# Mutating a minibinder against aminopeptidase N

The target was aminopeptidase N from Neisseria gonorrhoeae.

Target sequence: MLDTLAVRFLPKWHELNRQAAKQENQSYEYSPETAGWRTLRNVCRAFVLRADPAHIETVAEKYGEMAQNMTHEWGILSAVNGNESDTRNCLLAQFADKFSDDALVMDKYFALIGSSRRSDTLQQVQTALQHPKFSLENPNKARSLIGSFSRNVPHFHAQDGSGYRFIADKVIEIDRFNPQVAARLVQAFNLCNKLEPHRKTW

Starting binder: NRRRSLRKLALDILKEIFREFPEIFDSEEGKELFETFLKALKFILSDEQIEELKEFLEDFFDEEEFEEFFKKYF

Co-folded model of the target and the binder:
């Protein structure tokens, strides 16, 4: 449905994005309306990127002028997070490098990795376990990366069982440090019992 | 003036989505992105345009559904 909407209204998403950009750039007053135009702009980017994945190169080209603070960067990165390109990876890496000393912002970075619709999300999650700012012993980091993946429906419920095996292994590891976090992750398997009979290997 | 034209474009897109895809709010597919669109419109549309949207939407929901939907987003 969303891919159909993206294609059906593509010229209108572009026009709306262009016009919303003018409203955002012309307003210096802090207001709910200014935040609304910025949000609308990111909605348009998300729809355009579904219909035209190569458009991420235009987003990246203009990223520096659009991303004036962490909140602006977060909105843009959320819109591009599912893009299959190396450009998406570069933008996320720049964000993590820029805010590497801010634990709350690094939580957002790990959540982006875990929640992505990219085809290689499990591999990127596994790579993120080795990130210098990540520790499975830290409950916020575990919730951000592992928790986000457990809610990532296409990847957690992947037909080959890889998402279930990954989360099961992490539950065992996390239980040694944070039984409460592990218990919450176990709850993700409740839906599994209703969906596919062969997913009970854990 | 230009803001009024832009708000009308955003409102017209939403109306056309409902005309072509009335099942959008019952679907889990992409619900987050569409809900983000509605939340953005809440802060952008004038009170007059919100009322116009309310009148438009009344045909797509029963009375109880409509109140719950409208309260959630507007």
């Amino acid at each position: 449905m969303l891919d159909t909407l993206a294609v059906r209204f593509l010229p209108k998403w572009h026009e709306l994005n262009r016009q919303a950009a003018k409203q955002e750039n012309q307003s210096y007053e802090y207001s709910p309306e200014t935040a609304g135009w910025r949000t609308l702009r990111n909605v348009c980017r998300a729809f355009v990127l579904r219909a035209d994945p190569a458009h991420i190169e235009t987003v990246a080209e203009k990223y520096g002028e659009m991303a004036q603070n962490m909140t602006h960067e977060w909105g843009i990165l959320s819109a591009v997070n599912g893009n299959e390109s190396d450009t998406r990876n570069c933008l996320l890496a720049q964000f993590a490098d820029k805010f590497s000393d801010d634990a709350l912002v690094m939580d957002k970075y790990f959540a982006l990795i875990g929640s992505s619709r990219r085809s290689d999300t499990l591999q990127q999650v596994q790579t993120a376990l080795q990130h210098p700012k990540f520790s499975l012993e830290n409950p916020n980091k575990a919730r951000s990366l592992i928790g986000s993946f457990s809610r990532n429906v296409p990847h957690f419920h992947a037909q080959d069982g890889s998402g279930y095996r990954f989360i099961a292994d992490k539950v065992i590891e996390i239980d040694r440090f944070n039984p409460q976090v592990a218990a919450r992750l176990v709850q993700a398997f409740n839906l599994c019992n209703k969906l596919e009979p062969h997913r009970k290997t854990w | 003036n230009r803001r009024r034209s832009l708000r009308k474009l955003a409102l017209d897109i939403l109306k056309e989505i409902f005309r072509e895809f009335p099942e959008i709010f019952d679907s889990e597919e992409g619900k987050e992105l569409f809900e983000t669109f509605l939340k953005a419109l809440k802060f952008i549309l004038s009170d007059e345009q919100i009322e116009e949207l309310k009148e438009f939407l009344e045909d797509f929901f029963d009375e109880e559904e409509f109140e719950e939907f409208f309260k959630k987003y507007f």

Nothing was measured at the bench: all structures and effects on binding are a model's predictions.

## T36K

Binder T36, in helix 2, rested against target V43. The calculation was indifferent to lysine here, and the starting design remained the current lead. K36 only grazed target T39, V43 and S78, suggesting that the threonine contact mattered little.

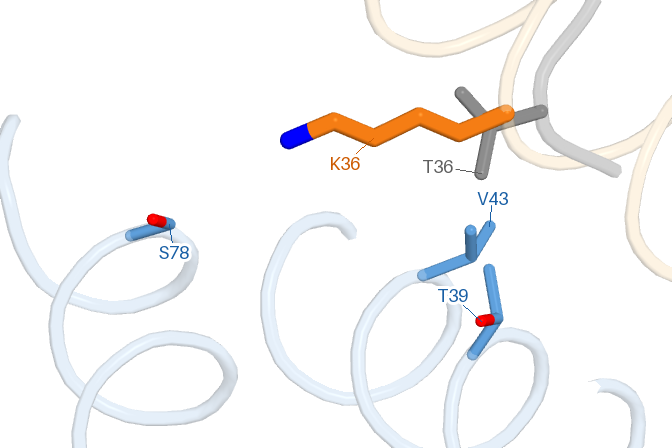
T36K beside target T39, V43 and S78, with the old side chain gray, the new one orange and target residues blue. Dashes in these pictures mark polar contacts in a single prediction; only those that persist from model to model count as bonds in the text.

## L33I

L33, in binder helix 2, touched target L2, V43, A46 and F47. Its isomer was neither favored nor disfavored and was not kept. I33 retained only L2 and F47, while binder E29 gained salt bridges to target R50 and R117, possibly offsetting the lost packing.

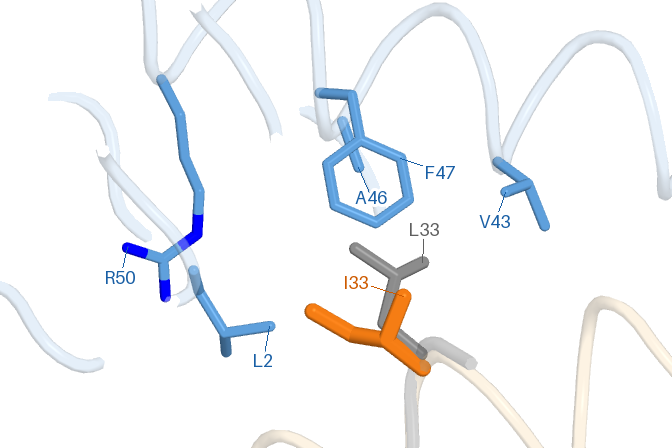
L33I among target L2, V43, A46, F47 and R50.

## F37M

The ring of binder F37, in helix 2, lay against target W13, L40 and V43. The calculation disfavored methionine. M37 scarcely reached those residues, so a flexible chain probably filled this hydrophobic patch less well than a broad ring.

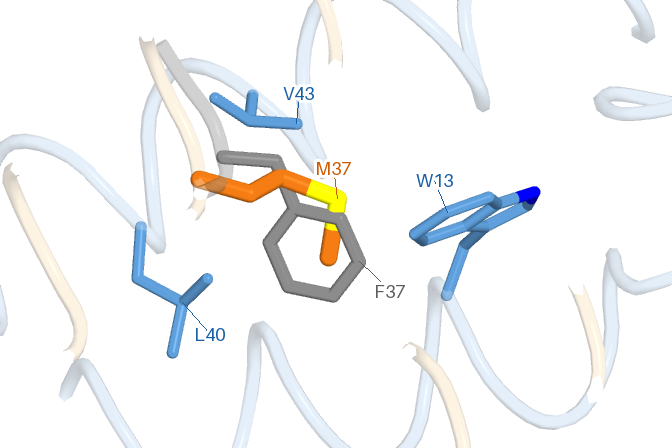
F37M with target W13, L40 and V43.

## E16K+E20W+F37L+I44L

In binder helix 1, E16 touched target F9 and E20 formed a salt bridge with target R8. In helix 2, F37 met target W13, L40 and V43, and I44 met target G36, W37 and L40. This mutant was strongly disfavored. It could not be placed reliably, so losing the salt bridge and the ring is only a possible explanation.

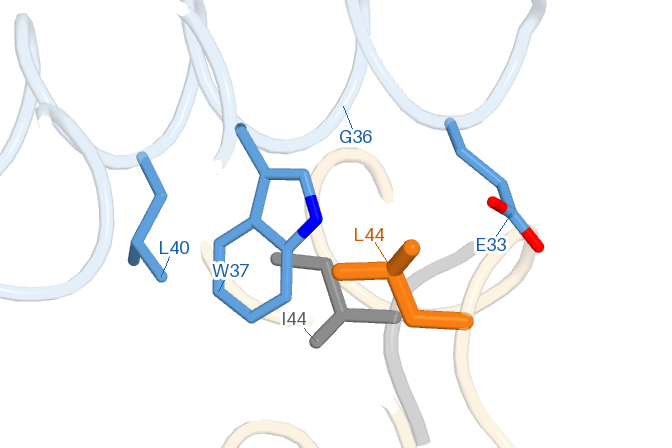
I44L with target E33, G36, W37 and L40.

## I24T

Binder I24, in the loop after helix 1, contacted target M1. Threonine made no appreciable difference to the calculation and was dropped. T24 just brushed target M1 and L5, hinting that this position tolerated a smaller, more polar residue.

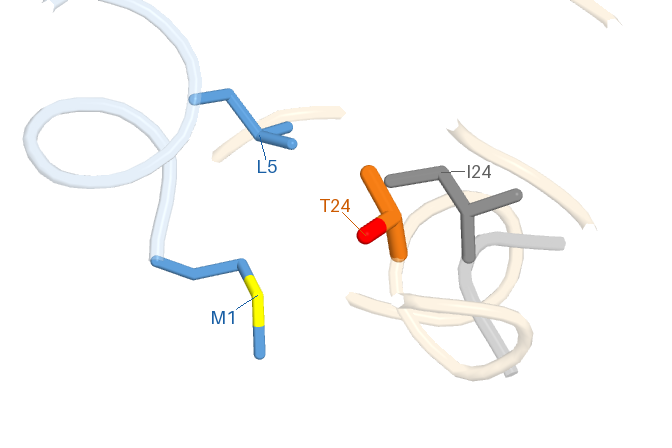
I24T near target M1 and L5.

## F34M

F34, in binder helix 2, had no lasting contact with the target. Methionine was favored by the calculation, and this mutant became the current lead. M34 had no lasting contact either. Elsewhere, binder I24 reached target L2 and binder E29 paired with target R50, while some other packing was lost. Any benefit was probably indirect, perhaps from how the helices settled together.

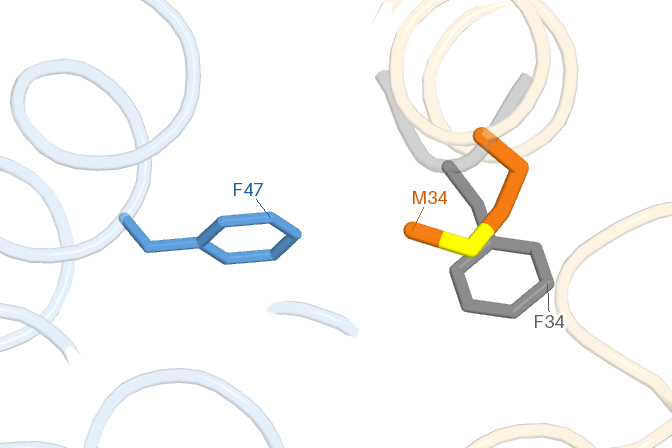
F34M near target F47.

## R7W+I13Y+E29K+G30V

In binder helix 1, R7 paired with target E33 and lay on W37, while I13 touched target K12 and W13. In helix 2, E29 bridged to target R50 and R117 and touched target L2, which binder G30 skimmed. The calculation heavily disfavored the combination. No dependable pose emerged, though removing salt bridges and placing lysine near two arginines may have contributed.

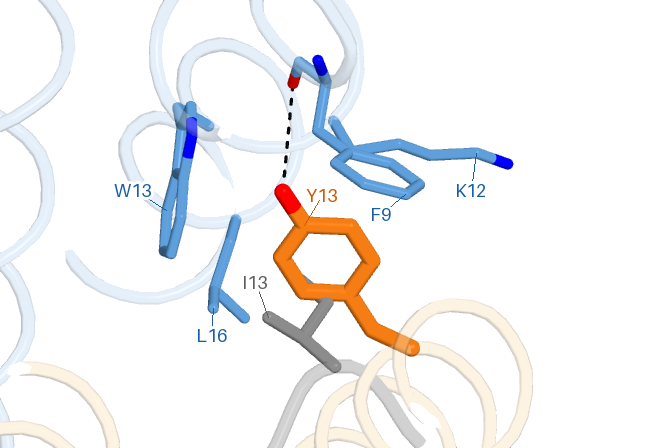
I13Y with target F9, K12, W13 and L16.

## T36K on the F34M background

In the current lead, binder T36 still leaned on target V43. Lysine again came out neutral and was not adopted. This time it settled against target T39, apparently exchanging one modest contact for another.

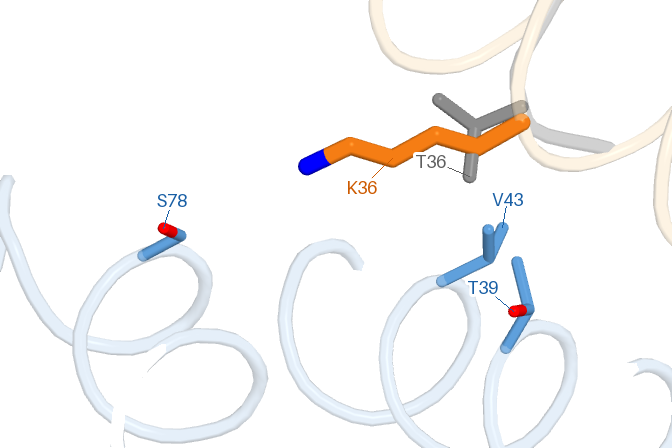
T36K with target T39, V43 and S78.

## L6V

Binder L6, early in helix 1, touched target L16, Q19, Q23 and W37. The calculation favored valine, which joined F34M in the current lead. V6 kept all those partners except L16, which binder I13 now contacted, and binder R3 regained its packing against target Q23. The shorter side chain may have let the helix seat more comfortably.

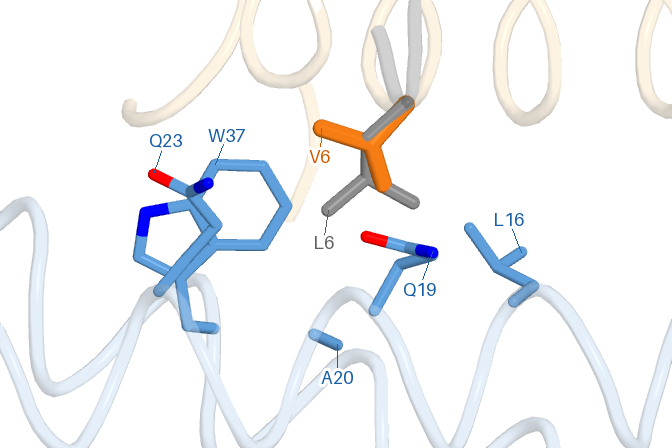
L6V among target L16, Q19, A20, Q23 and W37.

## F21L+G30V+F43I+I44G

Binder loop residue F21 spread across target M1, T4, L5, R8 and F9. In helix 2, G30 skimmed target L2, F43 met target P32, and I44 met target G36, W37 and L40. Together the mutations were disfavored by a wide margin. The model found no trustworthy arrangement, plausibly because hydrophobic bulk had been removed at both ends of the interface.

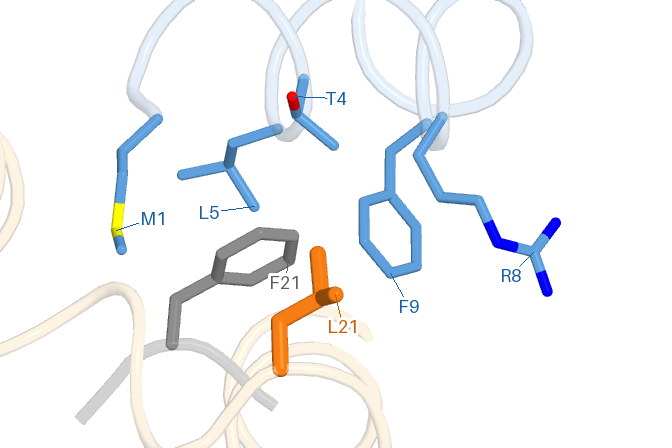
F21L with target M1, T4, L5, R8 and F9.

## I17V

I17, in binder helix 1, sat against target L5, F9 and W13. The calculation showed no preference, so isoleucine stayed. V17 reached the same residues, suggesting that the extra carbon was dispensable.

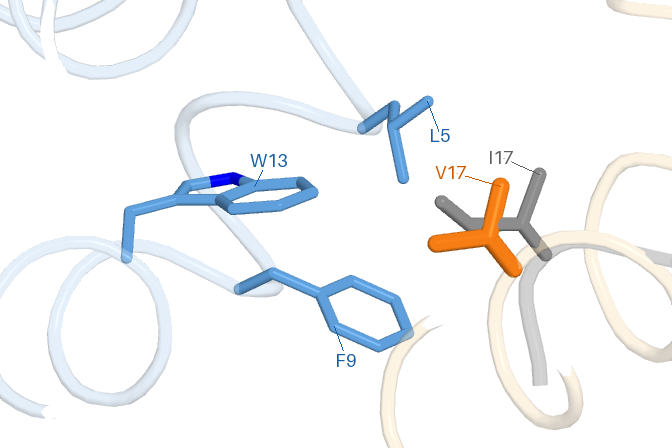
I17V against target L5, F9 and W13.

## L9K+F21L+G30V+F37S

Binder L9, in helix 1, touched target K12, E15 and L16. F21 covered the target's N-terminal patch, G30 skimmed target L2, and F37 met target W13, L40 and V43. The calculation strongly disfavored this mutant. K9 formed a salt bridge with target E15, but L21 kept only target L5, and V30 and S37 made just glancing contacts. The new charge pair probably could not repay the loss of two aromatic rings.

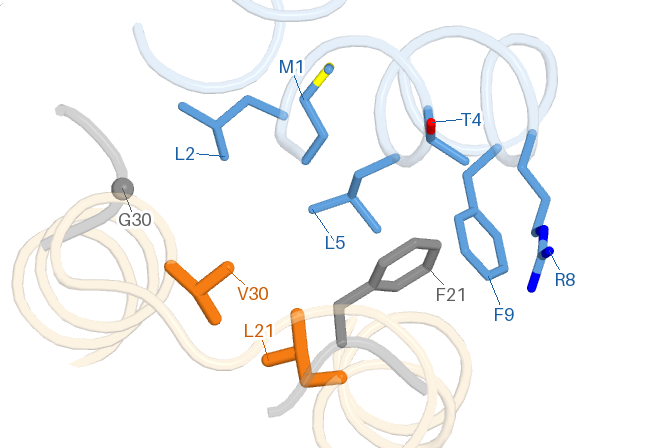
F21L+G30V with target M1, L2, T4, L5, R8 and F9.

## R3L+R7E+A40P+F43L

Near the binder's N terminus, R3 touched target Q23, and R7 engaged target E33 and W37. In helix 2, A40 met target G36, T39 and L40, and F43 met target P32. This set was sharply disfavored. L3 lost contact and E7 lost the salt bridge, whereas P40 kept alanine's partners and L43 added target A35 and G36. Likely liabilities were an acid facing target E33 and a proline within a helix, though neither was isolated.

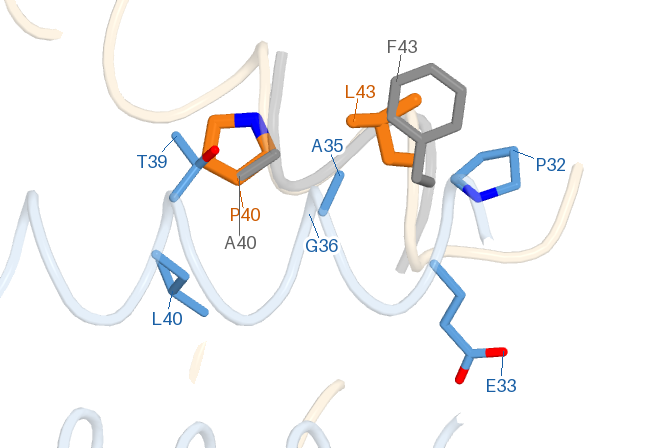
A40P+F43L with target P32, E33, A35, G36, T39 and L40.

## V6W

Binder V6 nestled against target Q19, Q23 and W37. Tryptophan was strongly disfavored by the calculation. W6 hydrogen-bonded to Q19 but gave up W37, and binder I17 lost target F9. Since valine had also outperformed leucine, bulk here probably disturbed the seating of helix 1.

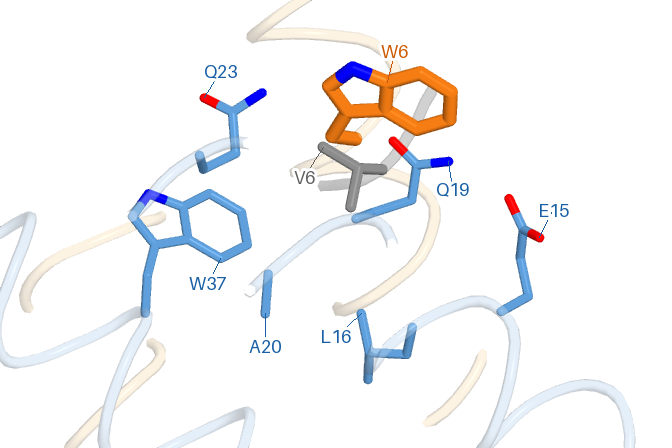
V6W among target E15, L16, Q19, A20, Q23 and W37.

## E28R

E28, in binder helix 2, hardly reached target V153. Reversing its charge left the calculation essentially unmoved, and glutamate stayed. R28 lay near the like-charged target R151, perhaps tolerated because side chains at the rim can turn toward solvent.

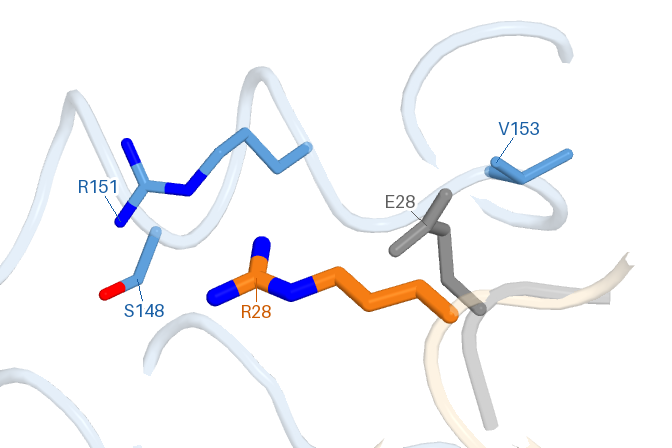
E28R near target S148, R151 and V153.

## I13L+I17V+A40G+F43L

In binder helix 1, I13 touched target K12, W13 and L16, and I17 touched target L5, F9 and W13. In helix 2, A40 met target G36, T39 and L40, and F43 met target P32. The calculation favored this mutant, and all four mutations entered the current lead.

L13 added target F9, V17 kept its partners, G40 made only faint contact, and L43 added target A35 and G36. Binder M34 also reached target F47, and binder F37 reached target L16. The helices may have fitted more closely, but no single mutation earned the credit: I17V alone had been neutral, and F43L had appeared in a disfavored set.

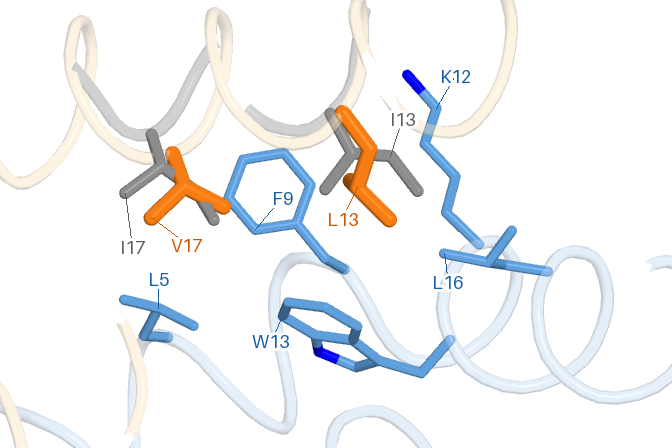
I13L+I17V with target L5, F9, K12, W13 and L16.

## E16M

Binder E16, in helix 1, lay against target F9 and formed a salt bridge with target K12. Methionine was neither favored nor disfavored, leaving the current lead unchanged. M16 contacted both residues, so nonpolar packing apparently made up for the charge pair.

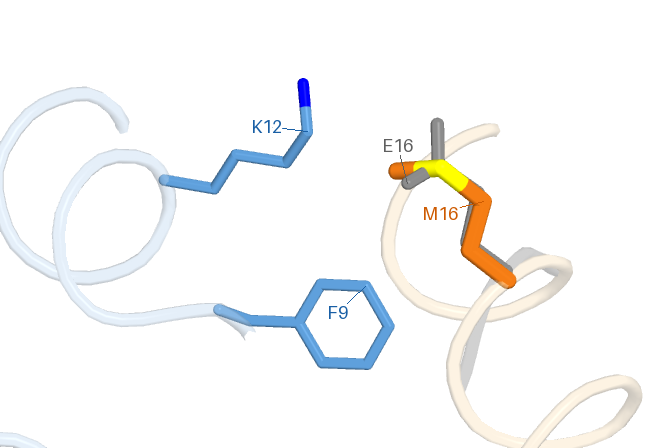
E16M beside target F9 and K12.

## L6V+I13L+I17V+F34M+A40G+F43L

The best design carried these six mutations. The calculation strongly favored it over the starting binder, and its interface was predicted with confidence.

Final binder: NRRRSVRKLALDLLKEVFREFPEIFDSEEGKELMETFLKGLKLILSDEQIEELKEFLEDFFDEEEFEEFFKKYF

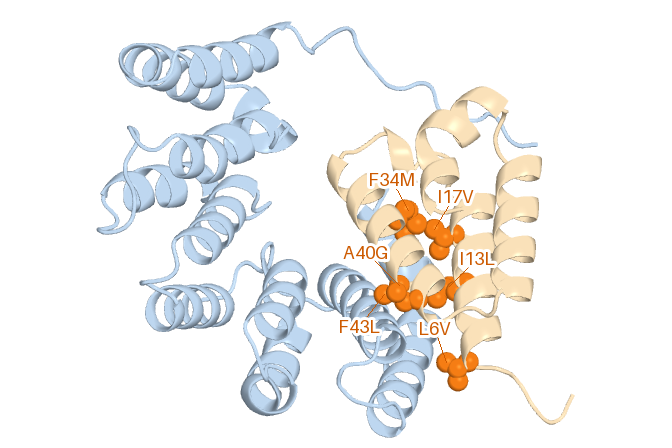
The final complex, with the target pale blue, the binder pale orange and the mutated side chains as orange spheres.

## What the predictions favored

The predictions favored a hydrophobic binder face over target L5, F9, W13, L16 and L40. Binder F37 had the clearest case for an aromatic ring, while aliphatic residues suited positions 13 and 17. Binder F21 and I44 covered opposite ends of the site, although they were only mutated in groups. Compact valine was preferred at binder position 6 and methionine over phenylalanine at 34, while L13, G40 and L43 were supported as part of a combination.

Around this core, the favored designs kept binder R7 opposite target E33, binder E20 opposite target R8, and binder E29 opposite target R50 and R117. Binder positions 16, 24, 28, 33 and 36 each tolerated a substitution without gain.

The predictions argued most directly against bulk at binder position 6 and against losing the ring at 37. With less certainty, since these mutations came in groups, they also discouraged reversing the charges at 7 and 29, shrinking 21 or 44, and placing valine at 30 or proline at 40.